Editing an antibody against 3-aminobutyryl-CoA ammonia lyase

The target was 3-aminobutyryl-CoA ammonia lyase from Shimazuella alba. Its site was a stretch of beta strands and adjoining loops, mixing hydrophobic and polar side chains. The structures here were computed rather than measured, so every binding effect is a prediction too.

Target sequence: MKAIIRVRISQHDAHYGGGLVSGAQILGLFGDAATEVLIRQDGDEGLFVAYDEVVFLAPVYAGDFLEVSATLERKGNRSRKFSFQAIKVIEASRDLSQPSKAHVLAPPVVVANASGTCVIPRQGSK

Starting antibody Fv: VH: EVQLLESGGGLVQPGGSLRLSCAASGFSLSDGGNNWVRQAPGKGLEWVSSIYFGGGRTYYADSVKGRFTISRDNSKNTLYLQMNSLRAEDTAVYYCAGYAPKKQMYVWGQGTTVTVSS VL: DIQMTQSPSSLSASVGDRVTITCRSSQRVEYSFNWYQQKPGKAPKLLIFVATYLQSGVPSRFRGSGSETDFTLTISGLQPEDSATYYCQQFFRARQTFGGGTKVEIK

Numbering runs sequentially along each chain. Antibody residues are marked heavy or light, and all others belong to the target. Each mutant was built on the best design so far, called the reference.

With the starting design as the baseline, heavy D31E with light Y53H sharply lowered predicted affinity. Heavy Asp31 had only grazed Pro59, whereas light Tyr53 had rested on Ala106, Pro107 and Pro108. The mutant could not be placed reliably on the target, leaving the cause unclear.

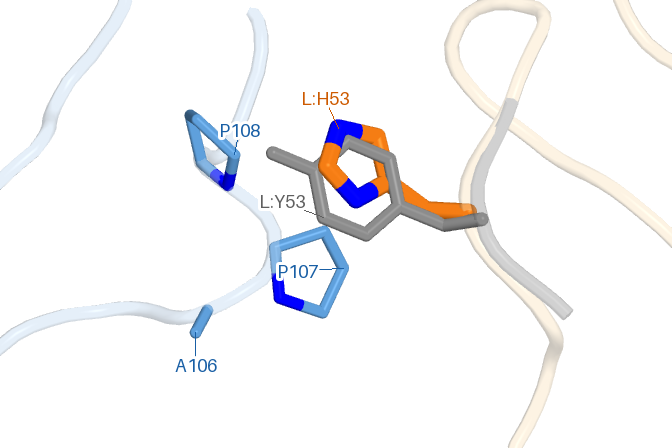
Light Y53H beside Ala106, Pro107 and Pro108, with the old side chain gray, the new one orange and target residues blue. Throughout, dashed lines are the polar contacts of just the one model drawn; the text counts only contacts that most of the models share.

With heavy G32H/F53D and light R93N, recognition was predicted to deteriorate badly. Heavy Gly32 had brushed Leu57, heavy Phe53 had covered Phe56 through Pro59, and light Arg93 had made a salt bridge to Glu53 and a hydrogen bond to Ser115. No dependable pose emerged. Putting a charge against a hydrophobic patch and removing a charge pair were both plausible costs.

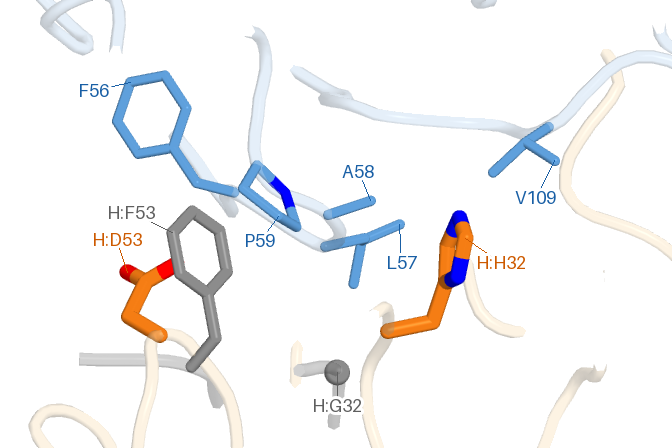
Heavy G32H/F53D near Phe56, Leu57, Ala58 and Pro59.

Heavy Y99Q with light F92N greatly destabilized the modelled complex. Heavy Tyr99 had leaned on Val109, and light Phe92 on Ser83 and Asn113. Small amides may have been poor substitutes for these rings, though the new arrangement was too uncertain to inspect.

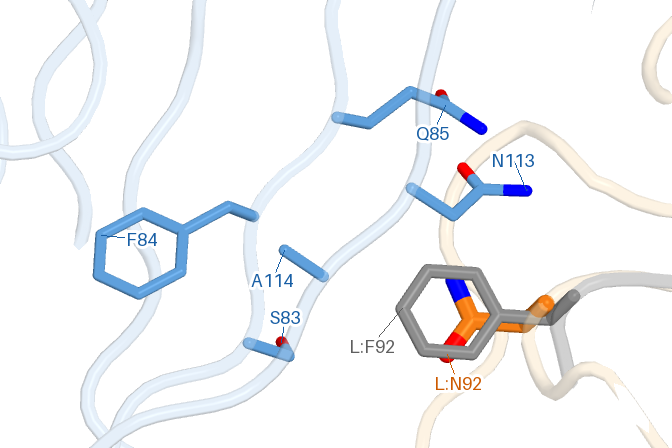
Light F92N near Ser83 and Asn113.

As for heavy P101K, predicted binding was essentially unaffected. The proline had scarcely reached Val109. The lysine formed a salt bridge with Glu91 but also sat near Arg94, so attraction and repulsion may have cancelled. The starting design remained the reference.

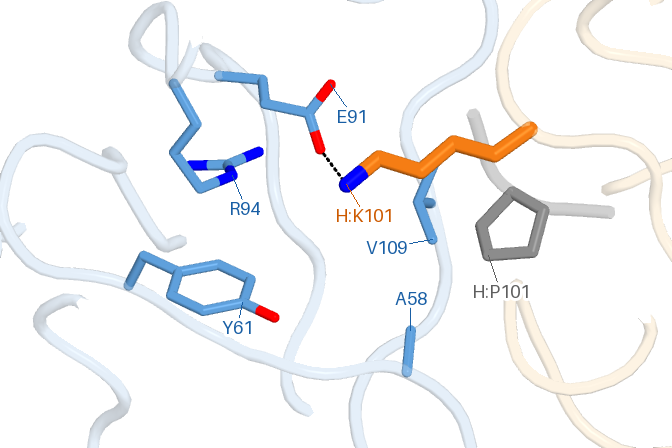
Heavy P101K with Glu91, Arg94 and Val109.

Against that baseline, light Y31R raised predicted affinity. The arginine kept the backbone hydrogen bond to Gln85 and reached Glu67 with a salt bridge, which neutral tyrosine could not offer. This apparently outweighed a lost bridge between light Glu30 and Lys2, and the mutant became the reference.

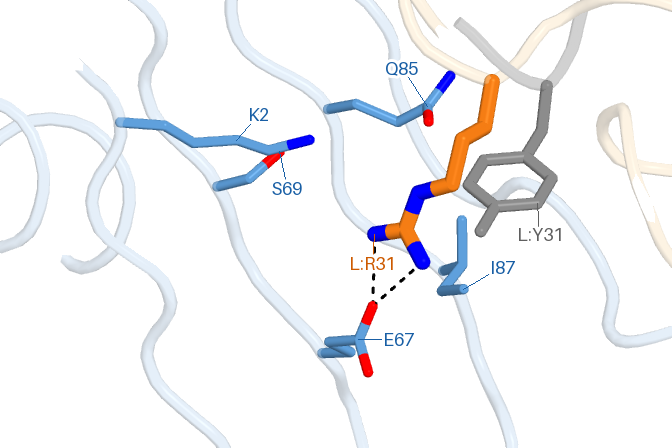
Light Y31R with Lys2, Glu67 and Gln85.

Once light F91Y/F92E was made, computed recognition improved. The local contacts did not explain why: light Tyr91 only skimmed Leu57 and Asn113, where phenylalanine had packed against Leu57 and Val110, and light Glu92 kept just its backbone hydrogen bond to Asn113. The benefit may have arisen elsewhere, as heavy Tyr52 settled on Val55, heavy Pro101 met Ala58, and heavy Phe53 bonded backbone to backbone with Phe56. Both edits were carried forward.

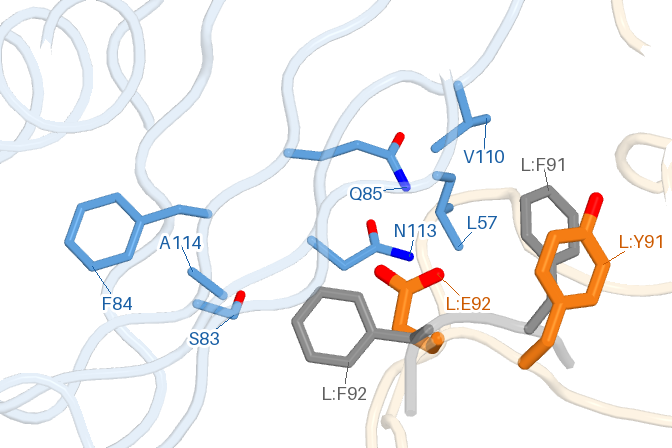
Light F91Y/F92E among Leu57, Ser83, Val110 and Asn113.

The outcome of heavy R57N with light E30H was a less stable predicted complex. Neither residue at heavy position 57 held a steady contact. Light His30 packed against Ser83 and hydrogen-bonded to it, but gave up the glutamate's bridge to Lys2, which had reappeared in this reference. The recent heavy-chain gains at Phe56 and Ala58 also vanished, perhaps tipping the balance, and the mutant was dropped.

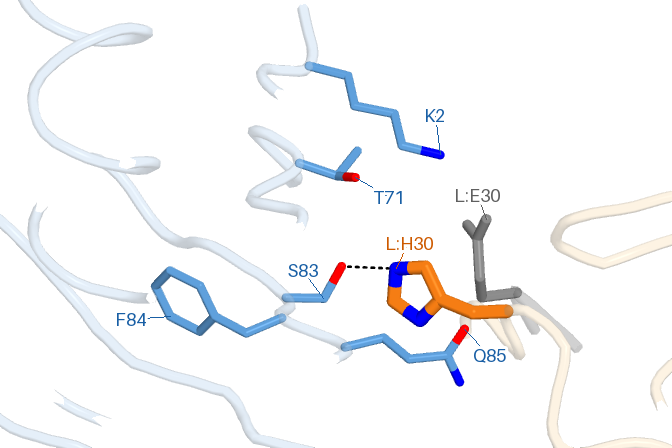
Light E30H with Lys2, Ser83 and Gln85.

For light E30H/E92F, modelled binding stayed about the same. Light His30 again traded Lys2 for Ser83, the restored light Phe92 lay against Asn113, and light Tyr91 engaged Leu57. These gains seemed to offset lost heavy-chain contacts with Phe56, Ala58 and Pro107. The reference stood.

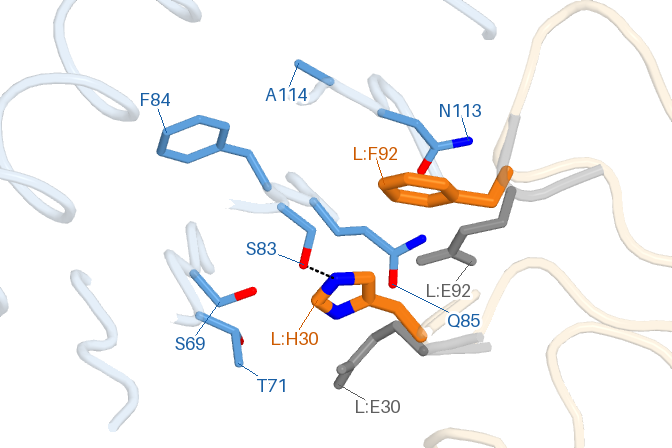
Light E30H/E92F near Ser83, Gln85 and Asn113.

Relative to the same reference, heavy R57N with light E30H/E92F raised computed affinity. Light His30 and light Phe92 now both pressed on Ser83, and heavy Tyr59 picked up Val55. Only heavy R57N separated this mutant from the previous one, yet the asparagine hardly touched Phe56, suggesting indirect help. Since the other edits had fared worse without light E92F, the combination appeared to matter. All three were kept.

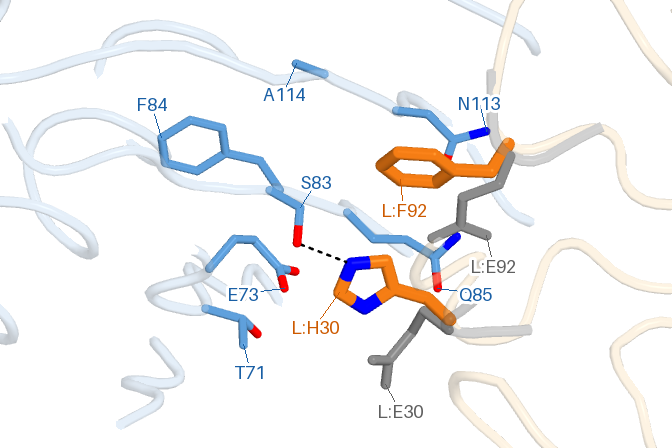
Light E30H/E92F with Thr71, Ser83, Gln85 and Asn113.

With light Y53K/R93S in place, recognition was expected to deteriorate severely. The edits removed the ring lying on Ala106 through Pro108 and the arginine paired with Glu53. No convincing pose remained, and either change could have been responsible.

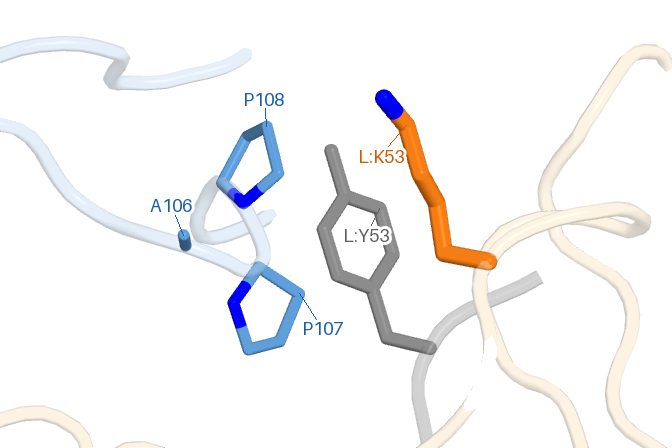
Light Y53K beside Ala106, Pro107 and Pro108.

Heavy Y52I with light Y91V/R93H strongly destabilized the predicted complex. Both tyrosines had lain against Leu57, which shorter, branched side chains might struggle to reach. Histidine, being mostly neutral, was also unlikely to replace the salt bridge to Glu53. No trustworthy pose was available to check either idea.

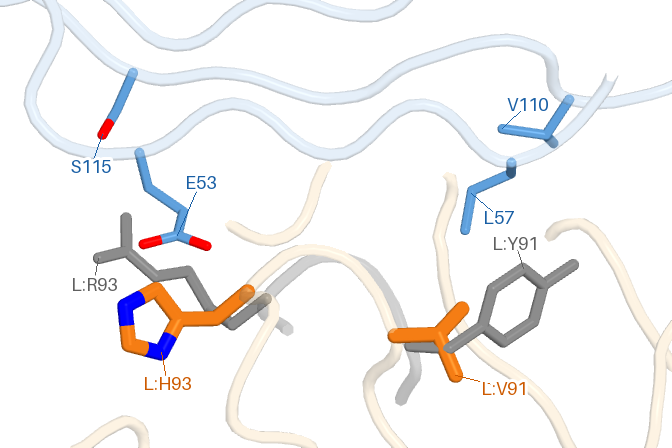
Light Y91V/R93H with Glu53, Leu57, Val110 and Ser115.

In the case of light Y53G/R95A, predicted binding improved. Light Gly53 retained only a faint touch on Pro107, and light position 95 had no steady contact before or after. Light Arg31 gained packing on Pro108, while light Arg93 lost its hydrogen bond to Ser115. These shifts did not clearly explain the gain, but the tyrosine was dispensable here, so its loss alone was a doubtful explanation for the earlier setbacks. This mutant became the reference.

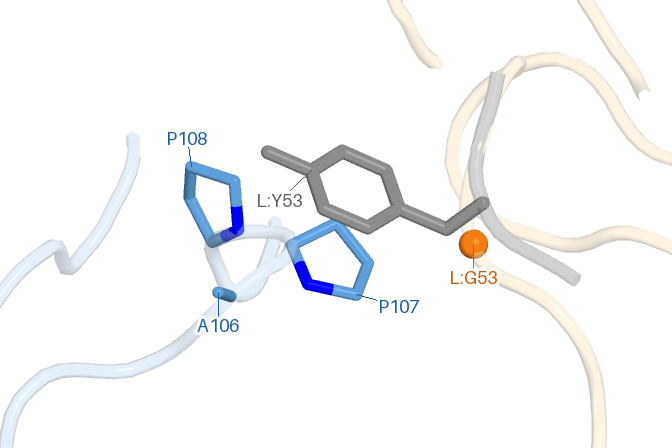
Light Y53G beside Ala106, Pro107 and Pro108.

From that baseline, heavy G33F with light R31E/R93S lowered predicted affinity steeply. Heavy Phe33 added packing on Leu57, but light Glu31 lost Pro108 and light Ser93 barely reached Glu53. Removing two positive charges and adding a negative one probably suited a surface bearing Glu53 and Glu67 poorly.

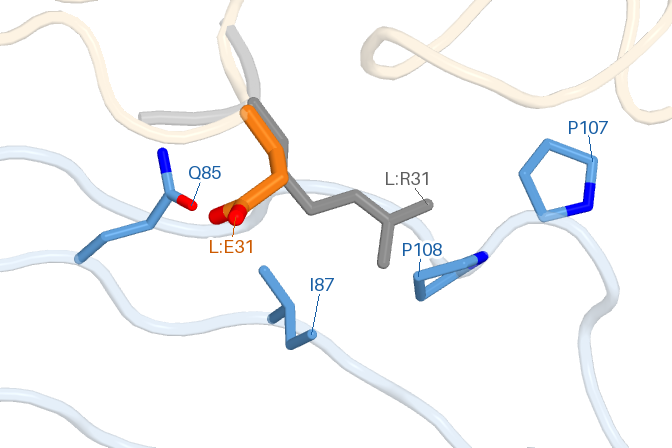
Light R31E near Gln85, Ile87 and Pro108.

When light R28M/F92M/A94Q was made, modelled recognition deteriorated greatly. Light Met28 still touched Glu73 but could not form the arginine's salt bridge. Light Met92 lost packing on Ser83 and the backbone bond to Asn113, and light Glu68 lost its bridge to Lys2. New packing by light Gln94 on Glu53 and Val55 apparently could not compensate.

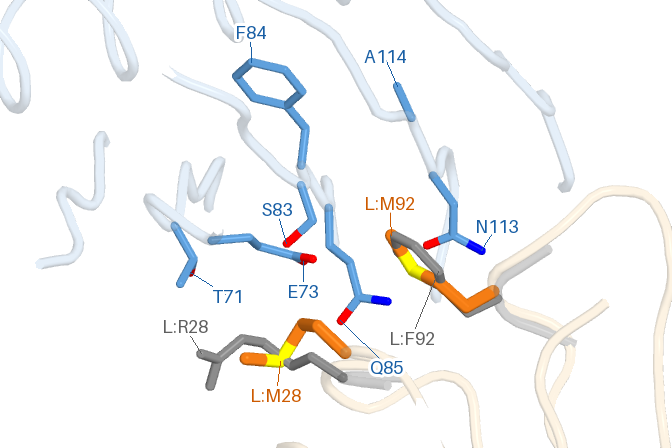
Light R28M/F92M with Thr71, Glu73, Ser83 and Asn113.

The best design carried heavy R57N and light E30H/Y31R/Y53G/F91Y/R95A. It had a confidently modelled interface and was predicted to bind far better than the start.

Its sequence: VH: EVQLLESGGGLVQPGGSLRLSCAASGFSLSDGGNNWVRQAPGKGLEWVSSIYFGGGNTYYADSVKGRFTISRDNSKNTLYLQMNSLRAEDTAVYYCAGYAPKKQMYVWGQGTTVTVSS VL: DIQMTQSPSSLSASVGDRVTITCRSSQRVHRSFNWYQQKPGKAPKLLIFVATGLQSGVPSRFRGSGSETDFTLTISGLQPEDSATYYCQQYFRAAQTFGGGTKVEIK

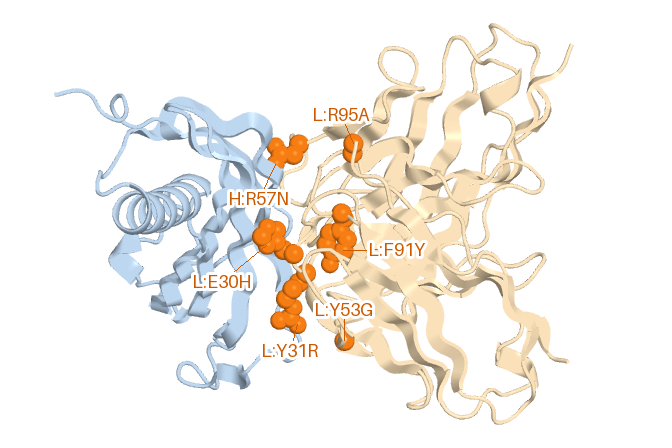
The whole final complex, with the target pale blue, the antibody pale orange and the changed side chains as orange spheres.

Overall, the predictions favored aromatic cover over the hydrophobic stretch from Val55 to Pro59, supplied by heavy Tyr52, heavy Phe53, heavy Tyr59 and light Tyr91. Around Ser83, Gln85 and Asn113, they favored packing and hydrogen bonds from light His30, light Ser32 and light Phe92, although glutamate also served at light position 92 in one setting. Near Pro107, light Phe49 and light Val50 provided hydrophobic contact, and light position 53 could be as small as glycine.

They also favored arginines at light positions 28 and 93, facing Glu73 and Glu53, and at light position 31, the only improvement made by a lone edit. The changes to avoid were stripping those charges or replacing the rings over Leu57 with smaller or charged side chains, bearing in mind that these warnings came from mutants with several edits at once.